Interviewer: This site on adenosyl-chloride synthase from Chloroflexota mixes oily side chains with charged groups and polar backbone, spread over strands and loops. A binder has to cover the oily parts while compensating any polar group it strips of water. We have the target and a 75-residue minibinder.

Target: MNIITILTDFGLQDGYPGVMKGVIYRIAPSVQIVDISHQVPPQNISRGARILERSYAFFPPGTIHIAVVDPGVGTKRRPMAAKIGDYFFVGPDNGIFTAPLLRAEGEGKAIECVELNQPEYWLENVSHVFHGRDIFAPVAAHLANGVALQNLGIPIQNPVLLNLPQAQIFENQILGEITDVDHFGNLSTNIPGNWLSKYSPGNLTFCLGDVIIHGLNKTFGERPEGEWVAFIDSDNYLALAIVNGNAASKAQCGAGTPIIVKIST

Starting binder: MRVRDLSDRELAAFAEREARRRGLDPDLAVMAIRLKAAARDDATPEEREQYRSLARLFRGLTGYRIDRDGRIVRA

The predicted pose of the binder on its target:
Amino acid sequence: MNIITILTDFGLQDGYPGVMKGVIYRIAPSVQIVDISHQVPPQNISRGARILERSYAFFPPGTIHIAVVDPGVGTKRRPMAAKIGDYFFVGPDNGIFTAPLLRAEGEGKAIECVELNQPEYWLENVSHVFHGRDIFAPVAAHLANGVALQNLGIPIQNPVLLNLPQAQIFENQILGEITDVDHFGNLSTNIPGNWLSKYSPGNLTFCLGDVIIHGLNKTFGERPEGEWVAFIDSDNYLALAIVNGNAASKAQCGAGTPIIVKIST
Amino acid sequence: MRVRDLSDRELAAFAEREARRRGLDPDLAVMAIRLKAAARDDATPEEREQYRSLARLFRGLTGYRIDRDGRIVRA
Repeated sequence: MNIITILTDFGLQDGYPGVMKGVIYRIAPSVQIVDISHQVPPQNISRGARILERSYAFFPPGTIHIAVVDPGVGTKRRPMAAKIGDYFFVGPDNGIFTAPLLRAEGEGKAIECVELNQPEYWLENVSHVFHGRDIFAPVAAHLANGVALQNLGIPIQNPVLLNLPQAQIFENQILGEITDVDHFGNLSTNIPGNWLSKYSPGNLTFCLGDVIIHGLNKTFGERPEGEWVAFIDSDNYLALAIVNGNAASKAQCGAGTPIIVKIST
Repeated sequence: MRVRDLSDRELAAFAEREARRRGLDPDLAVMAIRLKAAARDDATPEEREQYRSLARLFRGLTGYRIDRDGRIVRA
């Protein structure tokens, strides 16, 4: 059974995600369709890319990820399908797939991208403004039916990459940054949790401006109210918070603020 | 002045001094080496790919950016 996921900035009010699913089911009636989110802020490719980064690898190998945050629809940006490591991706070549591309390259996994140019795999009438329905949904369904990636288009060598800030690991420290602030003021980072899991939690110190947090906690734990905590969030990334407090407000920081993880030996 | 005009040690010392003025205390010796390697004309594809991340970290830590010509300028 193939899974197709959908990530968009369409929201839920106007039925556009439902129409995409209808198109997919007409072509591939046996697939399971999973919504990752439709609440990407409108036209915000970087936020879509971050949501995809934190979600795509939780799905079984062979999953087809549709991601459509597409301010360039109907312009020069290429419509794309790709096999990146164990997954397929379908959407605009505008950087939304930066994270899987960089991760697969760093892991030595195969990457194959095509510019979609075979209209027999699209809807008959393609609008200038809804390629998600007219191109990406039908292409994903044909991939789920076993159409080879190479039949969908021509190879491309240089997919668009966003400058998504990447953390850097060194022997005795990790340099990264805050990526997001949640509703509660908790801070997300670009530092993968699996980089930290190989060290004793007590050997890690987290520096955010003047704030110094000693030790990695498993969760908020039983730390006193008002204390800072560092922990690995549910997406497997380093996060910082204040117990029953607002970390972003207390530190007066947000996305882009540097974080230093010092590693004692 | 340009990144290429500084030794690895000079670049690291500049960056660490500026980071300390901002209340940070990183060890930037290896970052300086990687940043200079990534900025060279003969950088490998892997080194070139890392340049944007290293330059962004440099800006966040020091308050200085590196322009298109390799000049270190206040952000």

How are mutants judged?

Designer: Each is compared with the baseline, the best design so far. All structures and rankings here come from computation, with nothing measured.

Interviewer: In the binder's second helix, what happens with valine 30 to glutamate?

Designer: It ranks higher and becomes the baseline. Like valine, Glu30 rests against the target's Phe170, but it also hydrogen bonds to the backbone of neighbouring Glu171. That may outweigh the contacts lost by binder Leu24 and Ser53.

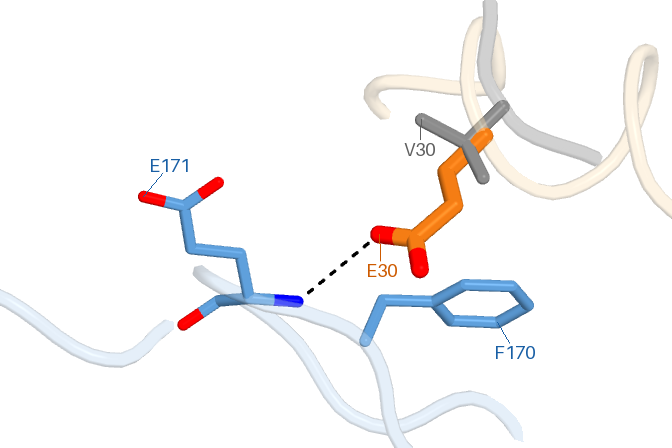
Valine 30 to glutamate near target Phe170 and Glu171, with the old side chain gray, the new one orange and target residues blue. The close-ups each come from a single predicted structure, whose polar contacts are dashed; a bond that most other predictions lack is treated as absent in the text.

Interviewer: And glycine 60 to arginine, in the third helix?

Designer: That ranks lower, so glycine stays. Gly60 grazes target Pro258, and arginine only brushes that residue, Glu177 and Gly256. Meanwhile binder Arg34 loses its hydrogen bond to target Gln168, so the bulk seems to unsettle the interface for little return.

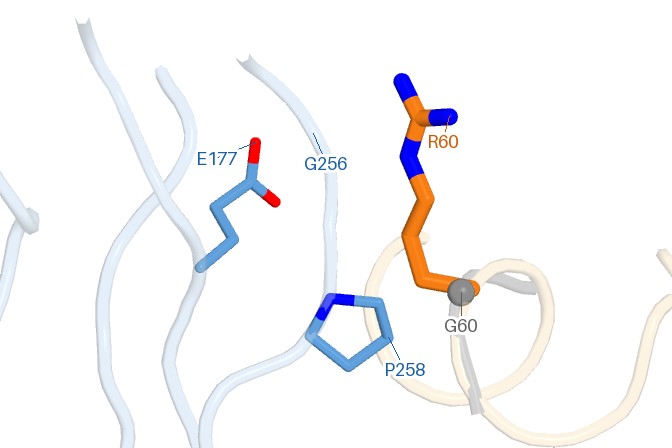
Glycine 60 to arginine, with target Glu177, Gly256 and Pro258.

Interviewer: What about glutamate 49 to asparagine together with arginine 56 to alanine, in the same helix?

Designer: The pair ranks higher, and both carry forward. Glu49 hardly reaches the target, whereas Asn49 hydrogen bonds to its Glu105. Ala56 keeps contact with target Pro165 but gives up arginine's salt bridge to Glu177. Binder Ser53 also regains its hydrogen bond to the backbone of target Gln166. Neither substitution can be credited alone.

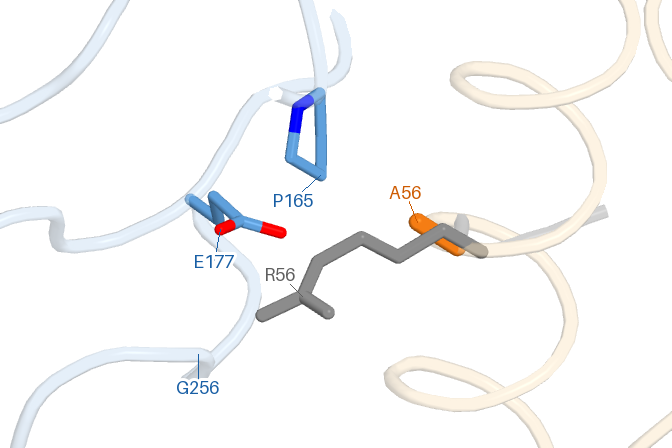
Arginine 56 to alanine, with target Pro165, Glu177 and Gly256.

Interviewer: Back in the second helix, how does arginine 34 to methionine fare?

Designer: It ranks lower. Both side chains lie against target Phe170, but arginine also hydrogen bonds to Gln168 and the backbone of Ile169. Methionine cannot donate those bonds, which probably explains the drop.

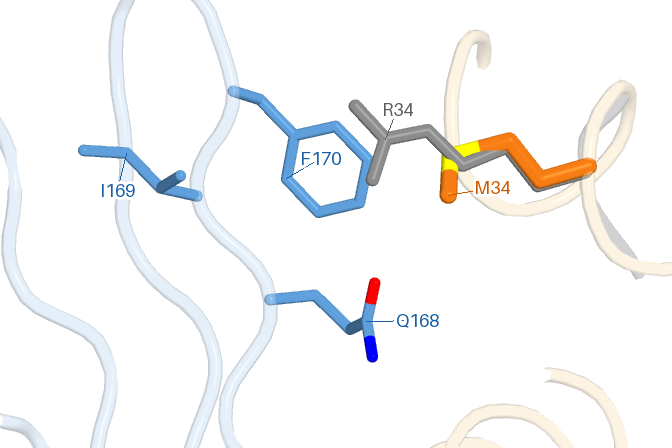
Arginine 34 to methionine, with target Gln168, Ile169 and Phe170.

Interviewer: Serine 53 to arginine, in the third helix?

Designer: This mutant ranks far lower. Serine nestles against target Pro165 and Gln166, bonding to the latter's backbone. With arginine, the binder cannot be placed reliably. I infer that so close an approach leaves little room for a long side chain.

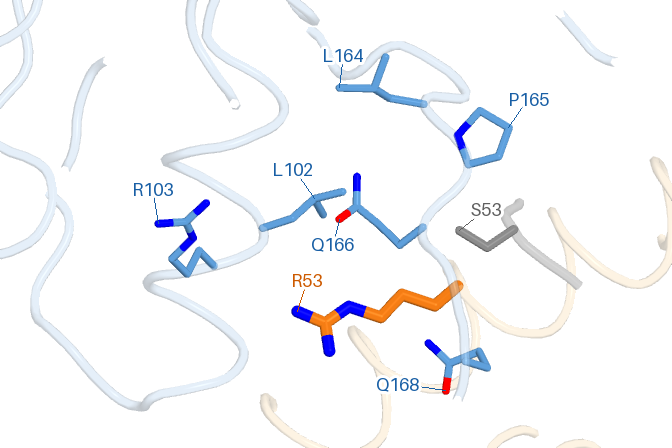
Serine 53 to arginine, with target residues including Leu164, Pro165, Gln166 and Gln168.

Interviewer: What does asparagine 49 to arginine do?

Designer: The ranking is about unchanged, and Asn49 stays. Arginine replaces the hydrogen bond to target Glu105 with packing and a salt bridge. Charge pairs compete with water, which may be why this one brings no clear gain.

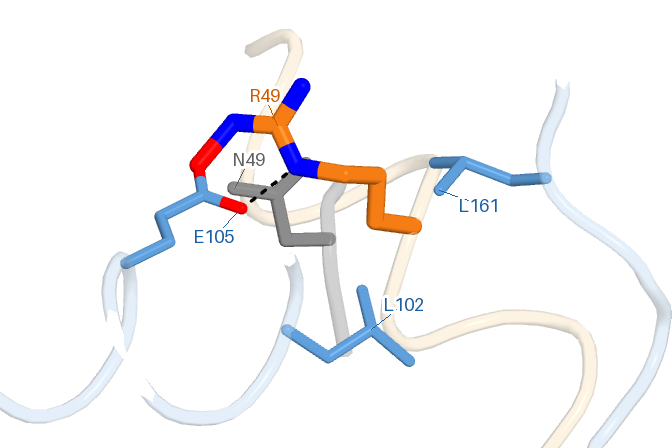
Asparagine 49 to arginine, with target Leu102, Glu105 and Leu161.

Interviewer: Suppose asparagine 49 to arginine comes with aspartate 27 to valine, in the loop before the second helix.

Designer: Then the design ranks far lower, with no dependable binding arrangement. Since Arg49 alone is neutral, suspicion falls on Val27. Asp27 hydrogen bonds through its backbone to target Gln173, and branched, oily valine may disfavor the loop shape that this requires.

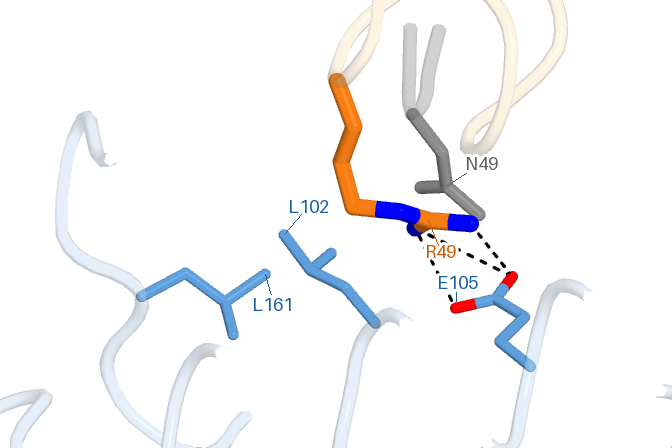
Asparagine 49 to arginine in the double mutant, with target Leu102, Glu105 and Leu161.

Interviewer: How about methionine 31 to phenylalanine, in the second helix?

Designer: It ranks higher, and Phe31 joins the baseline. Both residues touch target Phe170 and Leu175. With the partners unchanged, the likely advantage is that a broad, rigid ring fits this hydrophobic patch better than a flexible chain.

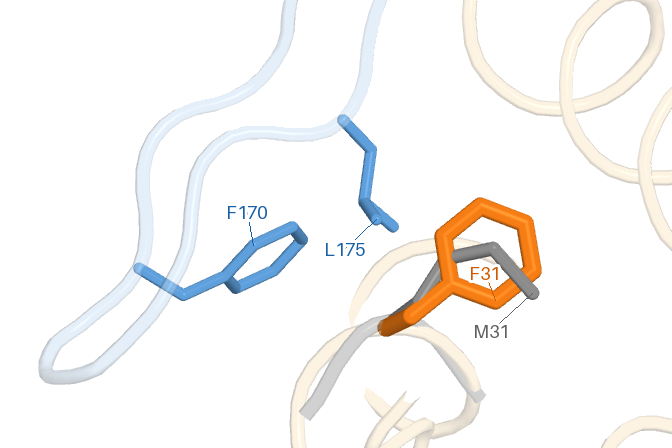
Methionine 31 to phenylalanine, with target Phe170 and Leu175.

Interviewer: And from there, phenylalanine 31 to leucine?

Designer: Leucine ranks lower. It still meets target Phe170 but no longer Leu175, and binder Leu24 loses target Ile260. Binder Glu30 recovers its bond to target Glu171, which has lapsed in this baseline, but that apparently cannot make up for the shorter reach.

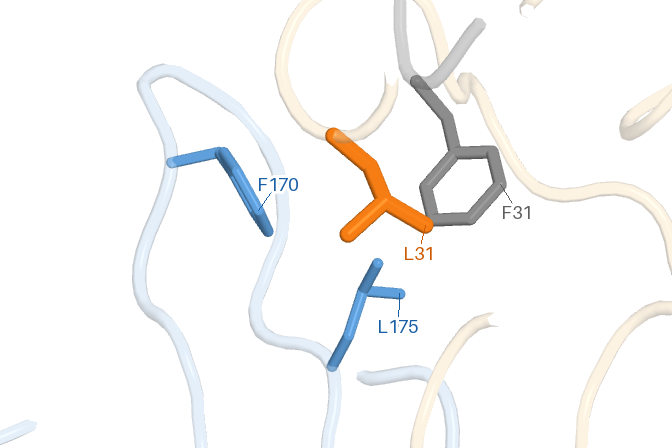
Phenylalanine 31 to leucine, with target Phe170 and Leu175.

Interviewer: What comes of asparagine 49 to histidine?

Designer: It ranks about level, so the baseline stands. In this baseline Asn49 has no consistent partner, while histidine leans on target Leu102. Position 49 appears to tolerate quite different chemistry.

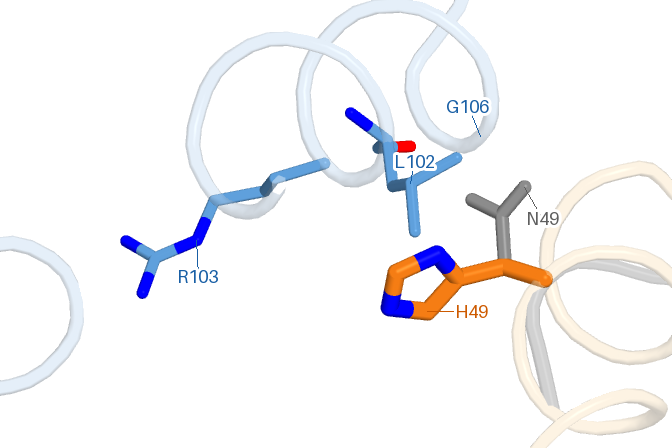
Asparagine 49 to histidine, with the old binder laid onto the new pose near target Leu102, Arg103 and Gly106.

Interviewer: Arginine 34 to lysine?

Designer: There is little change in rank, and arginine is kept. Lysine loses the bond to the backbone of target Ile169 but retains the Gln168 bond and Phe170 contact. Set beside methionine, that suggests the Gln168 bond or the positive charge is what matters most.

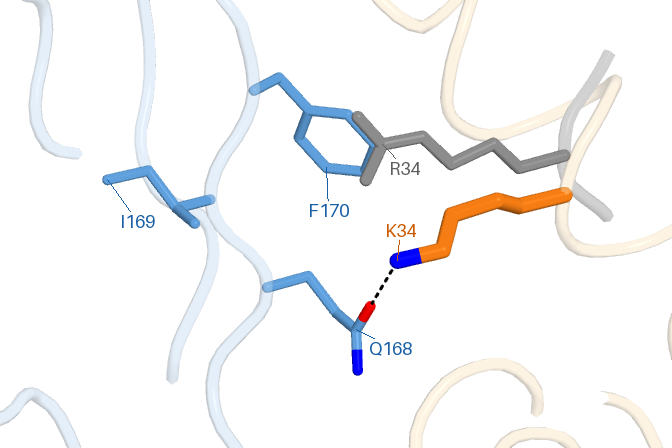
Arginine 34 to lysine, with target Gln168, Ile169 and Phe170.

Interviewer: In the third helix, what about leucine 57 to arginine?

Designer: That ranks far lower. Leucine sits against target Gln168, Leu175 and Gly176, while the mutant has no trustworthy placement. Arginine would presumably force a long, charged group into a snug space suited to hydrocarbon.

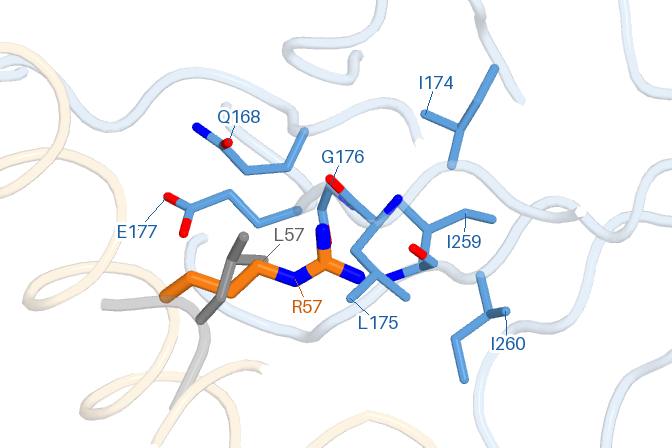
Leucine 57 to arginine, laid onto the baseline's pose near target residues including Gln168, Leu175 and Gly176.

Interviewer: Take glutamate 30 to phenylalanine with glutamine 50 to aspartate.

Designer: Together they rank lower. Position 30 touches target Phe170 either way. In the third helix, Gln50 hydrogen bonds to target Gln168, which the shorter aspartate scarcely reaches, and binder Arg52 loses target Asn163. Those losses are plausible causes, but the substitutions' effects cannot be separated.

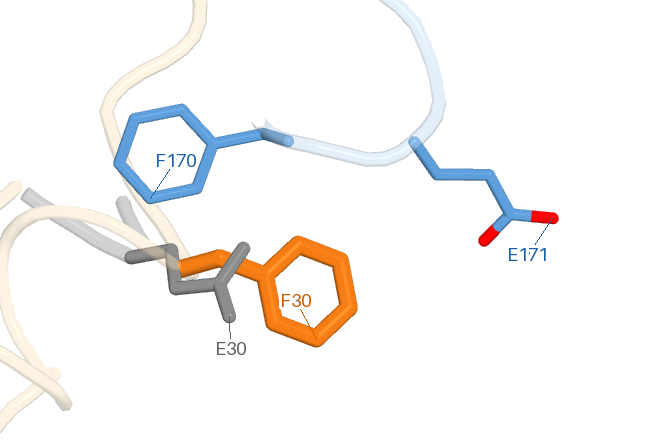
Glutamate 30 to phenylalanine, with target Phe170 and Glu171.

Interviewer: And aspartate 25 to asparagine in the loop, with tyrosine 51 to phenylalanine in the third helix?

Designer: The mutant roughly ties with the baseline, and neither is adopted. Asn25 gives up the salt bridge to target Lys262 but still hydrogen bonds to it through the backbone. Neither residue at 51 steadily engages the target. The salt bridge looks dispensable, at least in this pairing.

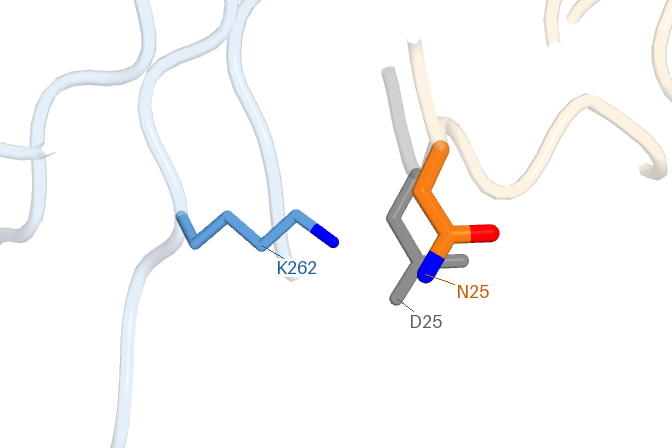
Aspartate 25 to asparagine, with target Lys262.

Interviewer: How does phenylalanine 31 to leucine fare alongside serine 53 to lysine?

Designer: It ranks far lower, and no reliable complex emerges. Leu31 alone ranks lower yet stays docked, so Lys53 probably adds the further damage. Like arginine, it would crowd the place where serine meets target Pro165 and Gln166.

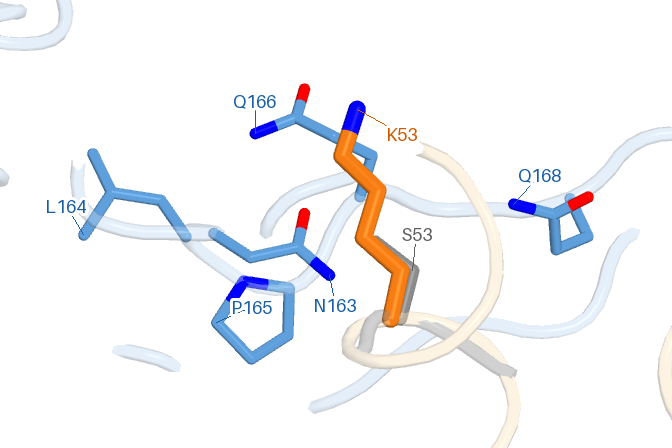
Serine 53 to lysine, laid onto the baseline's pose near target residues including Pro165 and Gln166.

Interviewer: What about leucine 28 to alanine, in the loop?

Designer: Alanine ranks lower. Leucine only skims target Gln173 and Leu175, and alanine has no lasting contact. Elsewhere, binder Leu24 and Leu61 lose target Gly209 and Pro258 respectively, so Leu28 may help hold other residues in position.

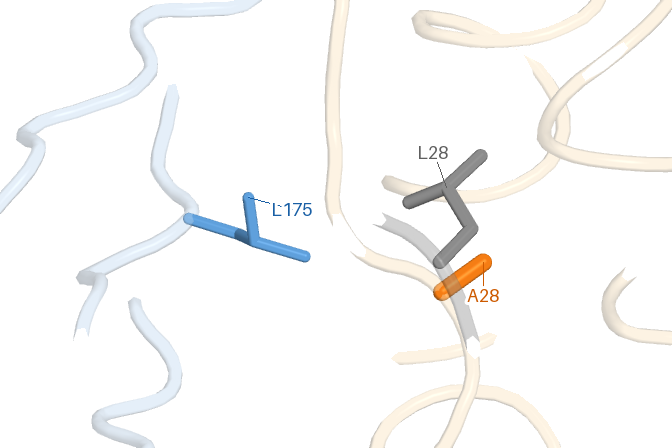
Leucine 28 to alanine, with target Leu175.

Interviewer: Which design comes out best?

Designer: The one combining valine 30 to glutamate, methionine 31 to phenylalanine, glutamate 49 to asparagine and arginine 56 to alanine. It ranks far higher than the start, and its interface is predicted with confidence.

Its sequence: MRVRDLSDRELAAFAEREARRRGLDPDLAEFAIRLKAAARDDATPEERNQYRSLAALFRGLTGYRIDRDGRIVRA

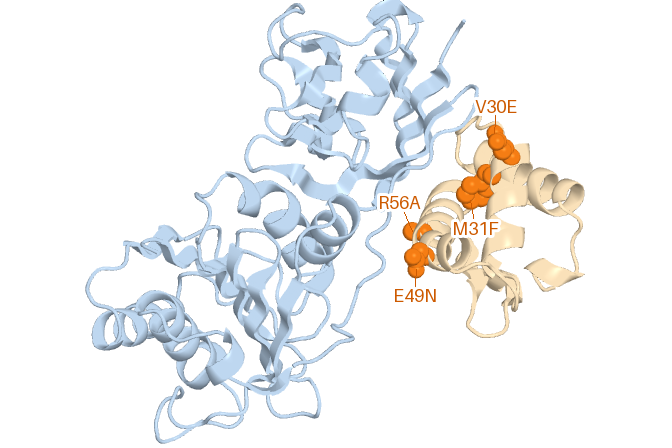
The whole final complex, with the target pale blue, the binder pale orange and side chains that differ from the start as orange spheres.

Interviewer: So what does this target want from a binder?

Designer: The predictions favor hydrophobic cover: phenylalanine at binder position 31 across target Phe170 and Leu175, and leucine at 57 against Leu175 and Gly176. Binder Leu24, Pro26 and Leu61 gather around target Ile260, perhaps supported by Leu28.

Among the binder's polar residues, they favor small serine at 53 against the target's backbone, arginine or lysine at 34 reaching target Gln168, and possibly glutamine at 50 doing likewise. Glutamate is preferred to valine at 30, although its hydrogen bond does not persist, and aspartate probably suits 27. Alanine suffices at 56 alongside Asn49, and position 49 itself is permissive.

They disfavor long, positively charged residues at 53, arginine at 57 or 60, methionine at 34, trimming 28 or 31, and probably valine at 27. Overall, predicted binding seems to depend more on close fit and well-placed hydrogen bonds than on salt bridges.